Biochemist: What is the target, and where does the binder sit?

Structural biologist: It is VapC, a bacterial ribonuclease. The site is mostly helical, a hydrophobic patch bordered by charged side chains. All structures and effects here are computed predictions, with no binding measurements behind them.

Biochemist: The target sequence is MIFDTDVLIWTFRGSRKAAACIEGSEDRSISVISLMELLQGARDGRDARLIKDFLRSFGFRTVPLTENIGHRAVIYMEQHALRSGLRVADALIAATAVENVQPLLSGDSRHFRTIAGLDLIAFKS

The starting minibinder, our first reference, is MKFSDVPDETLAELALGMIIEGSFPGLGAPLVLSIPDPDVIERVFRELDREEPGDFVDDLRARRAAR

Predicted complex (target, then binder):
Amino acid sequence: MIFDTDVLIWTFRGSRKAAACIEGSEDRSISVISLMELLQGARDGRDARLIKDFLRSFGFRTVPLTENIGHRAVIYMEQHALRSGLRVADALIAATAVENVQPLLSGDSRHFRTIAGLDLIAFKS
Amino acid sequence: MKFSDVPDETLAELALGMIIEGSFPGLGAPLVLSIPDPDVIERVFRELDREEPGDFVDDLRARRAAR
Repeated sequence: MIFDTDVLIWTFRGSRKAAACIEGSEDRSISVISLMELLQGARDGRDARLIKDFLRSFGFRTVPLTENIGHRAVIYMEQHALRSGLRVADALIAATAVENVQPLLSGDSRHFRTIAGLDLIAFKS
Repeated sequence: MKFSDVPDETLAELALGMIIEGSFPGLGAPLVLSIPDPDVIERVFRELDREEPGDFVDDLRARRAAR
């Protein structure tokens, strides 16, 4: 399962529902884009270290960007950016999930709903 | 909450860092309470008393005891 950035943010904020989704998953992955977004939101090096320590300790696989992920994300931007305001990060996260044949768990699913072939699971905090 | 796939000592180290450094105390507290081994959790409380004494640690002990 690919976890969207917002699910991890809710977990760090102490959401029991977000933590239960992590606990219930046997195969935990994030896009490298989500890792970068978490690090960008860190207040200092202590936050950044604890974010990385959490991901390692809970066995999160960080999925790198590949040529195929990049190509697919461009296709998503061509199809959706002007119509629905799909952001670059969302396109790359969705492309990561599709190329890895994994469901995407997201709490802000409105950006992803229009992407054909995406196995989207809505999370409600 | 049970993280059976995460070693107790790993949960302890992570939770201590989150609480003591003031990063993510909202996750740190439930992680402490999730540690199954009573010897490990008691070591966590001893370290918290040393670094973070006061009402937070007292409340966390009370939540542990109420389980």

Binder Phe24, in a loop, packs against target Phe12, Asp47, Leu50 and Ile51. Will the target be bound less tightly after F24Q?

Structural biologist: Yes, far less tightly, the prediction says. No convincing complex emerges, probably because a polar amide cannot replace an aromatic ring among those largely greasy neighbours.

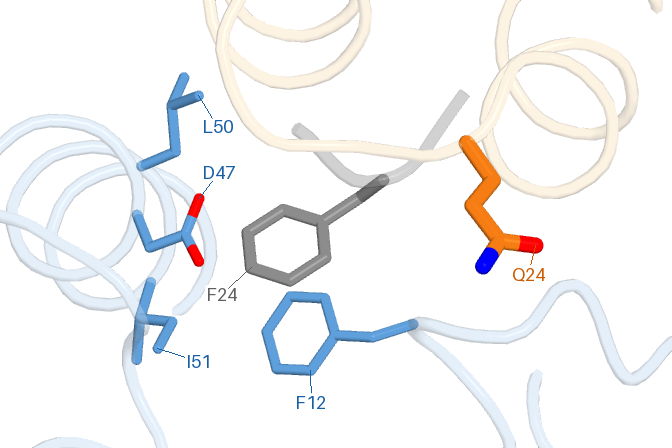
F24Q overlaid on the reference pose, with the old side chain gray, the new one orange, and target Phe12, Asp47, Leu50 and Ile51 blue. The close-ups each come from a single predicted structure, whose polar contacts are dashed; a bond that most other predictions lack is treated as absent in the text.

Biochemist: Binder Glu52, also in a loop, makes no lasting target contact. What's the binding outcome of E52M?

Structural biologist: A predicted improvement, so this becomes the reference. Met52 stays off the target too. Binder Ser23 gains a backbone hydrogen bond to target Asp47, while binder Asp5 loses its salt bridge to target Arg28. Any benefit seems indirect.

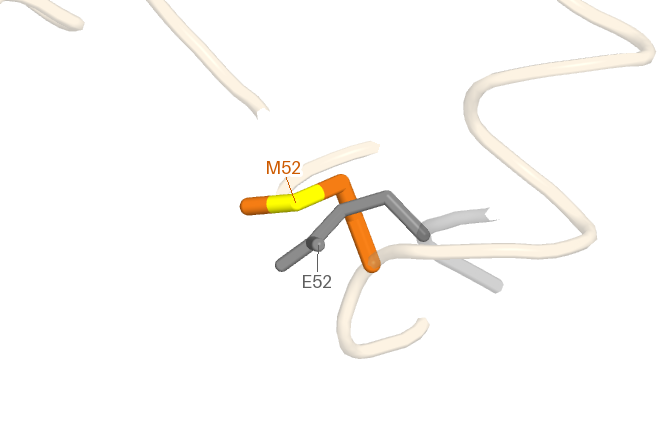
E52M, with no target residue close enough to draw.

Biochemist: Ser34, in the binder's second helix, has no regular target partner either. How does S34A compare with the reference?

Structural biologist: It probably underperforms, so we drop it. Ala34 finds no partner. The Asp5 salt bridge returns and binder Thr10 meets target Ser57, but binder Met18 leaves target Phe54 and Ser23 loses its new bond. Those remote shifts offer no clear cause.

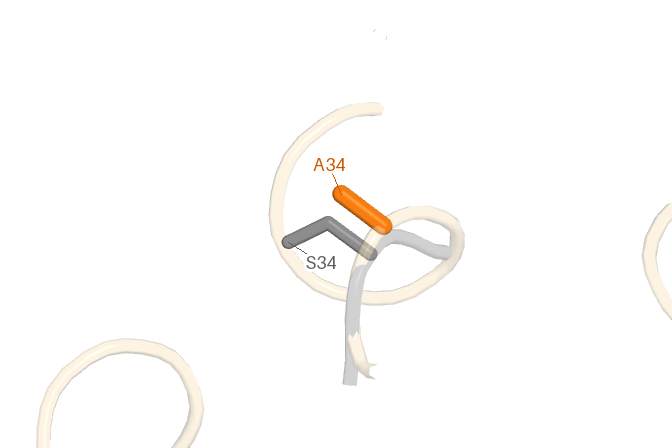
S34A, with no target residue nearby.

Biochemist: Asp8, in the binder's first helix, also lacks steady target contacts. Your verdict on D8S: tighter, looser or the same?

Structural biologist: Tighter in the model, and it joins E52M in the reference. Ser8 is not engaged either. Binder Met1 picks up target Arg28 and binder Leu14 releases target Phe58, which hardly explains the gain.

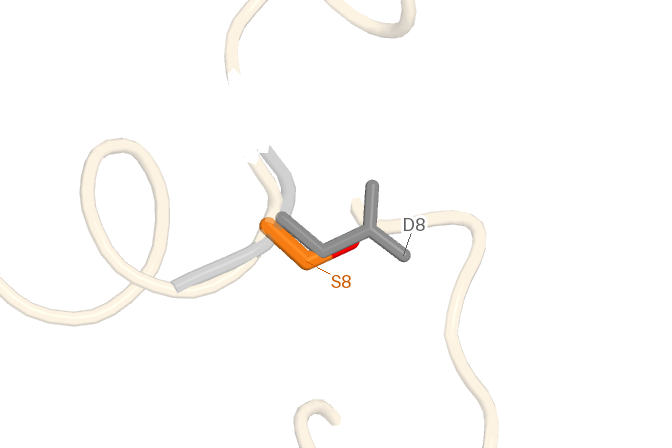
D8S, with no target residue in range.

Biochemist: Binder Ser34 still has no partner. On this new background, should S34A go into the affinity-maturation round?

Structural biologist: Yes, it now seems to boost predicted binding, and we keep it. Ala34 remains off the target, but binder Met1 trades a backbone hydrogen bond to target Arg28 for one to target Glu23, and binder Phe3 reaches target Ile22. Alanine generally favors helices, yet the opposite outcomes suggest either dependence on D8S or variability in the predictions.

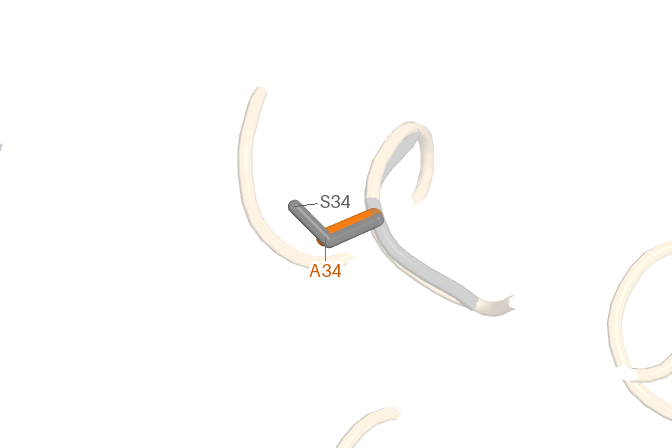
S34A in the Ser8 background, with no target residue nearby.

Biochemist: Phe3, in the binder's N-terminal loop, rests on target Ala19, Ile22, Glu23 and Phe58, with a backbone hydrogen bond to Glu23. Does F3L do anything to binding?

Structural biologist: Yes, it is predicted to weaken it severely, leaving no reliable pose. Leucine is hydrophobic, but perhaps lacks the reach and flat face to span that patch.

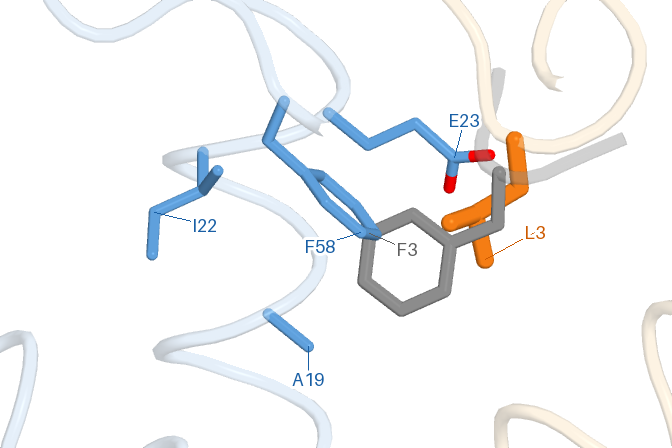
F3L beside target Ala19, Ile22, Glu23 and Phe58.

Biochemist: Leu14, in the binder's first helix, lies against target Asp53 and Phe54. Does L14M loosen the grip?

Structural biologist: Yes, the model expects looser binding. Met14 keeps both partners and adds target Ser57, while binder Phe3 loses target Ile22. Leucine's compact, branched shape may simply fit better.

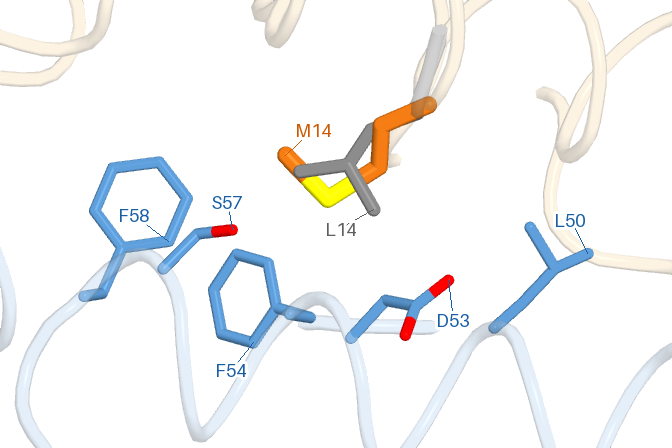
L14M among target Leu50, Asp53, Phe54, Ser57 and Phe58.

Biochemist: Back to binder Phe3, on target Ala19, Ile22, Glu23 and Phe58. What comes of F3Q?

Structural biologist: A large predicted reduction, with no dependable placement of the binder. Glutamine lacks the ring and presumably brings unwelcome polarity too.

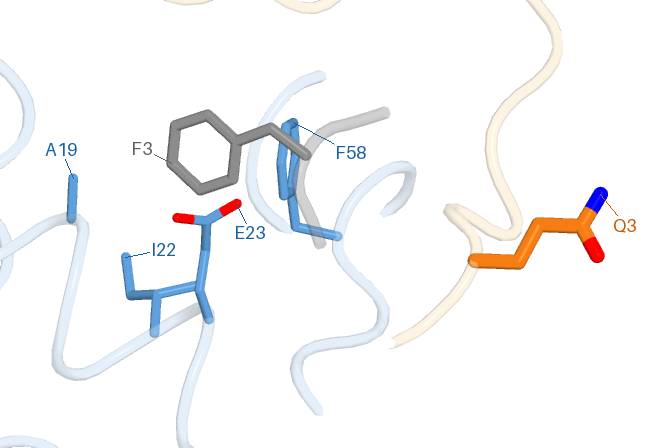
F3Q overlaid on the reference pose, near target Ala19, Ile22, Glu23 and Phe58.

Biochemist: Binder Met1 touches target Arg28 and Phe58, and its backbone hydrogen-bonds to that of target Glu23. Evaluate M1V against the reference.

Structural biologist: It probably falls far short. Val1 makes only a backbone hydrogen bond to Arg28, and binder Phe3 slips off target Ile22. Valine seems too short to reproduce methionine's packing.

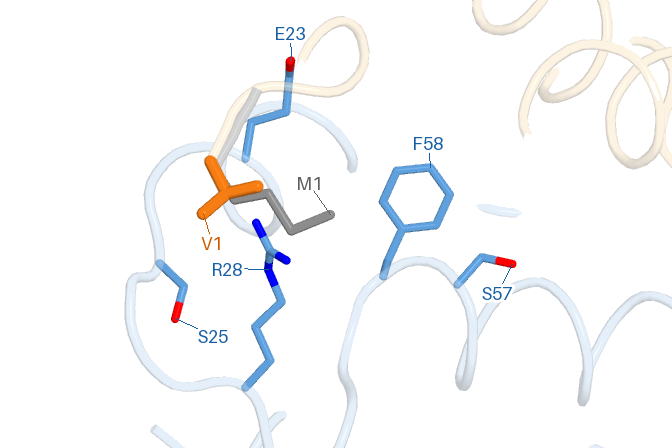
M1V near target Glu23, Arg28 and Phe58.

Biochemist: Next door, binder Lys2 leans on target Glu23. Is K2R tighter, looser or the same?

Structural biologist: Much looser, as modelled. Arg2 only grazes Glu23, binder Phe3 loses target Ile22, and binder Met1 gains a backbone bond to target Arg28. Positive charge alone appears insufficient, though the contacts don't explain so large a drop.

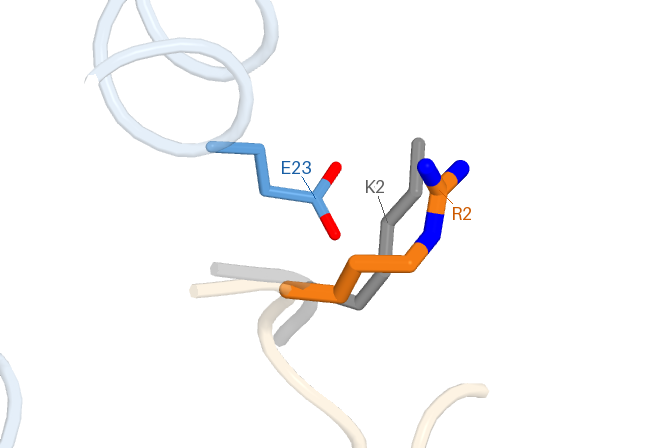
K2R beside target Glu23.

Biochemist: Returning to binder Leu14, on target Asp53 and Phe54, is L14H worth advancing?

Structural biologist: No, it is expected to undermine binding badly. His14 keeps Asp53, touches target Phe58 and hydrogen-bonds to target Ser57, but abandons Phe54. Binder Met18 also loses target Leu50. The new polar bond apparently cannot repay the lost hydrophobic fit.

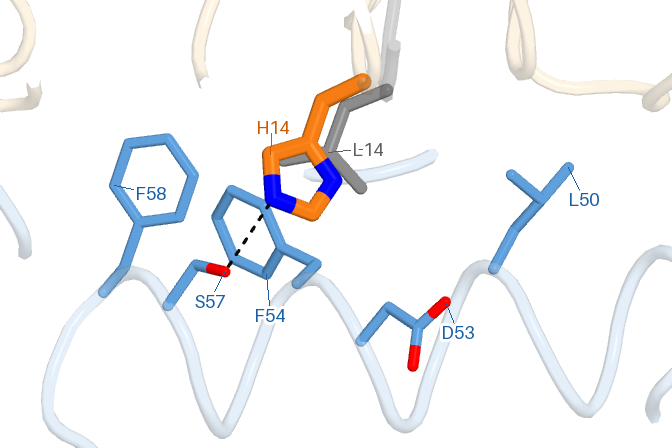
L14H among target Leu50, Asp53, Phe54, Ser57 and Phe58.

Biochemist: Binder Lys2 again, resting on target Glu23. Does K2L affect binding at all?

Structural biologist: Yes, it sharply weakens predicted binding. Leu2 still touches Glu23 and adds a backbone hydrogen bond to it, but binder Met1 loses its hold on target Glu23, Arg28 and Phe58, despite some contacts returning elsewhere. Both replacements suggest that lysine helps position the binder's N-terminus.

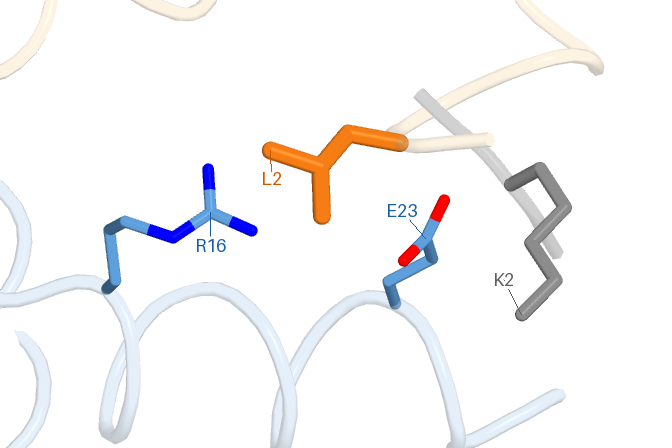
K2L near target Arg16 and Glu23, with the reference binder overlaid on the new pose.

Biochemist: Will the target be held less tightly if F3M replaces the binder ring that covers target Ala19, Ile22, Glu23 and Phe58?

Structural biologist: Yes, less tightly in the prediction, though the loss is milder than with leucine or glutamine. Met3 retains Glu23 and Phe58 but misses Ala19 and Ile22. Its flexible chain seems a partial substitute for the ring.

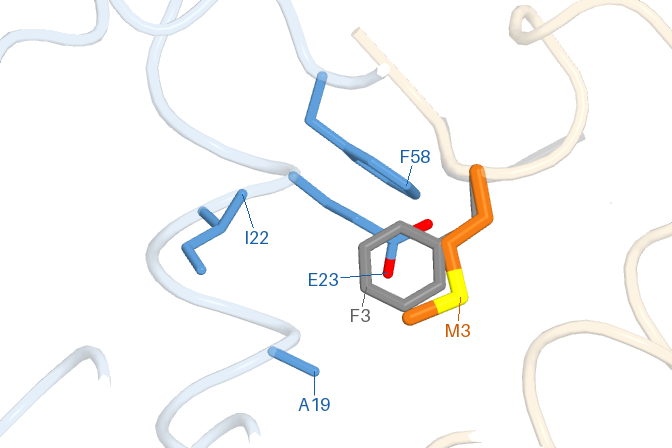
F3M beside target Ala19, Ile22, Glu23 and Phe58.

Biochemist: Pro30, in the binder's second helix, has no consistent target contact. What's the outcome of P30I?

Structural biologist: A computed improvement, making this the reference. Ile30 packs against target Gly14, Arg16 and Ala19, and binder Leu11 meets target Phe58. Binder Met1 switches its backbone bond from target Glu23 to Arg28. Isoleucine probably covers surface that proline left unused, and it restores a backbone NH to the helix.

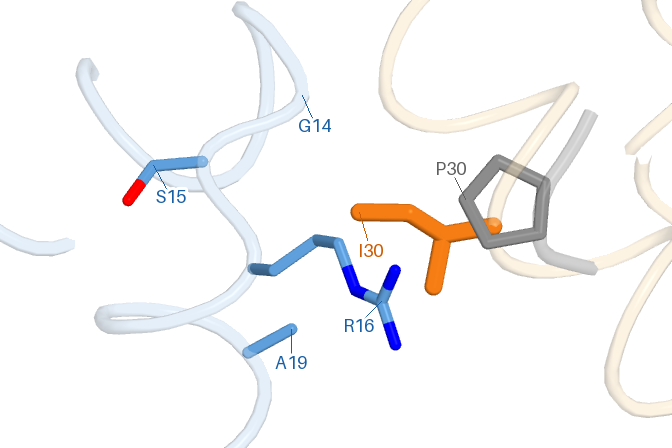
P30I beside target Gly14, Ser15, Arg16 and Ala19.

Biochemist: Glu21, in the binder's first helix, touches target Arg46. How does E21D measure up?

Structural biologist: It probably matches the reference, so Glu21 stays. The shorter Asp21 just brushes target Arg43 and Arg46. Preserving the negative charge may be enough here.

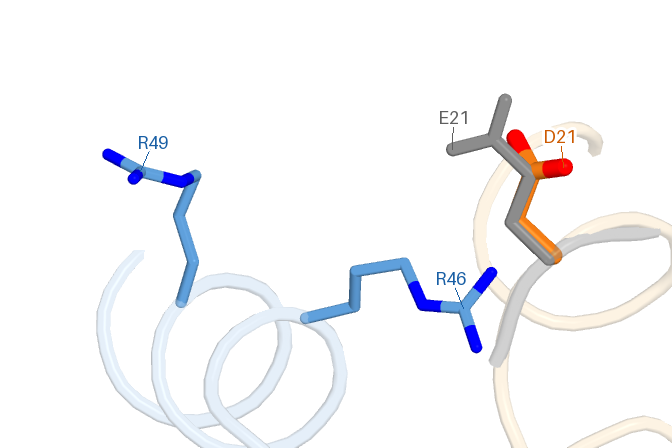
E21D near target Arg46 and Arg49.

Biochemist: Leu27, in the binder's second helix, sits on target Thr11, Phe12 and Phe54. Your verdict on L27E?

Structural biologist: Looser, by prediction. Glu27 keeps all three partners, while binder Met18 gains target Phe12 and binder Leu31 gains Phe54. Even so, burying a carboxylate beside aromatic rings likely costs too much in lost hydration.

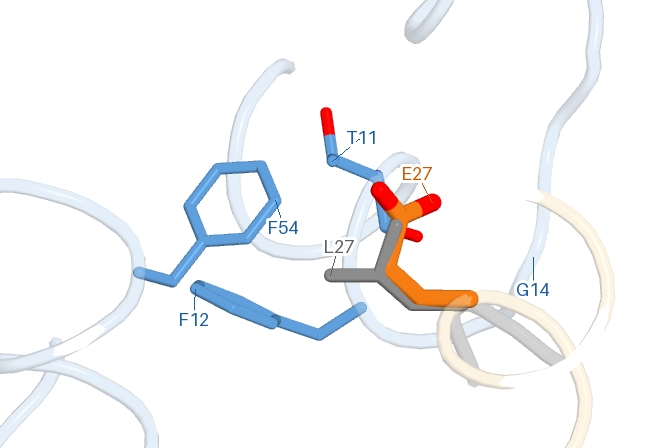
L27E among target Thr11, Phe12, Gly14 and Phe54.

Biochemist: Arg63, in the binder's fourth helix, has no stable target contact in the reference. Should R63K go forward?

Structural biologist: It's optional, since predicted binding seems unaffected, and Arg63 stays. Lys63 keeps the charge and is just as unengaged.

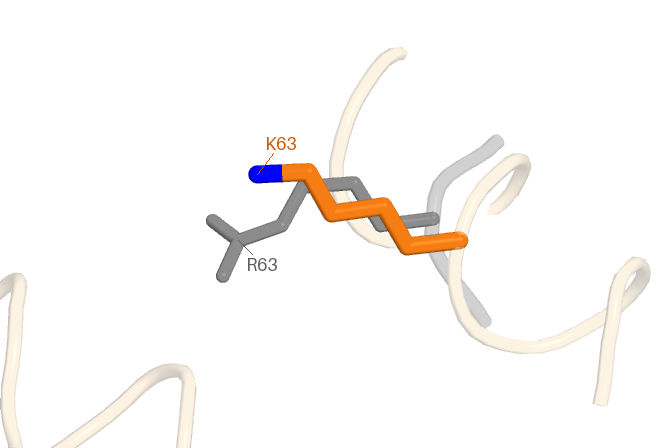
R63K, with no target residue close by.

Biochemist: Leu31, in the binder's second helix, packs against target Phe58. Does L31E change binding?

Structural biologist: Yes, the model has it weakening greatly and finds no trustworthy pose. A charge presumably disrupts the hydrophobic cluster around Phe58.

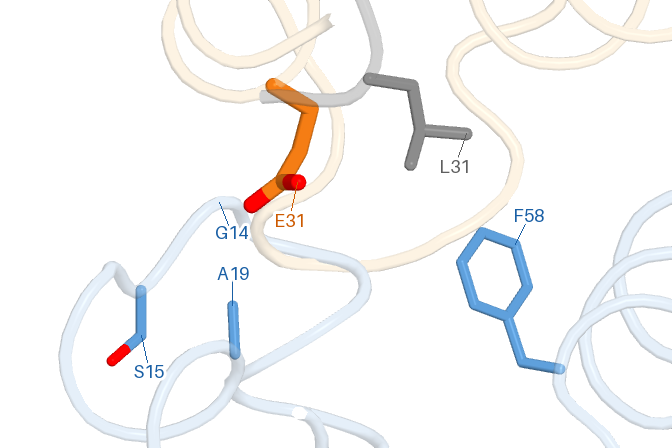
L31E overlaid on the reference pose, near target Gly14, Ser15, Ala19 and Phe58.

Biochemist: Which design comes out best overall?

Structural biologist: The one carrying D8S, P30I, S34A and E52M. It is predicted to bind far better than the start, with a confidently modelled interface. Its sequence is MKFSDVPSETLAELALGMIIEGSFPGLGAILVLAIPDPDVIERVFRELDREMPGDFVDDLRARRAAR

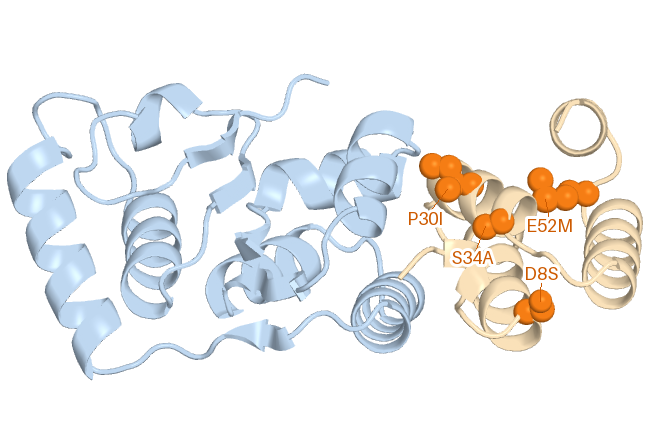
The final complex, with the target pale blue, the binder pale orange and the side chains that differ from the start as orange spheres.

Biochemist: So what does this target want from a binder?

Structural biologist: The predictions favor well-fitted hydrophobic side chains around target Phe12, Phe54 and Phe58. On the binder, that means phenylalanine at 3 and 24, leucine at 14, 27 and 31, and isoleucine at 30, the only retained mutation that touches the target directly. Binder Val6, Leu11 and Met18 add packing, though none was varied.

At the edges, they favor keeping binder Met1 and Lys2 beside target Arg28 and Glu23. Binder Ser23 hydrogen-bonds to target Arg43 and Asp47, and either acidic residue serves at binder position 21. Positions off the interface can help, but their effects may depend on the background.

They argue against polar or charged groups on the hydrophobic patch, against giving up either phenylalanine ring, and against assuming that an extra contact or a conservative swap is harmless.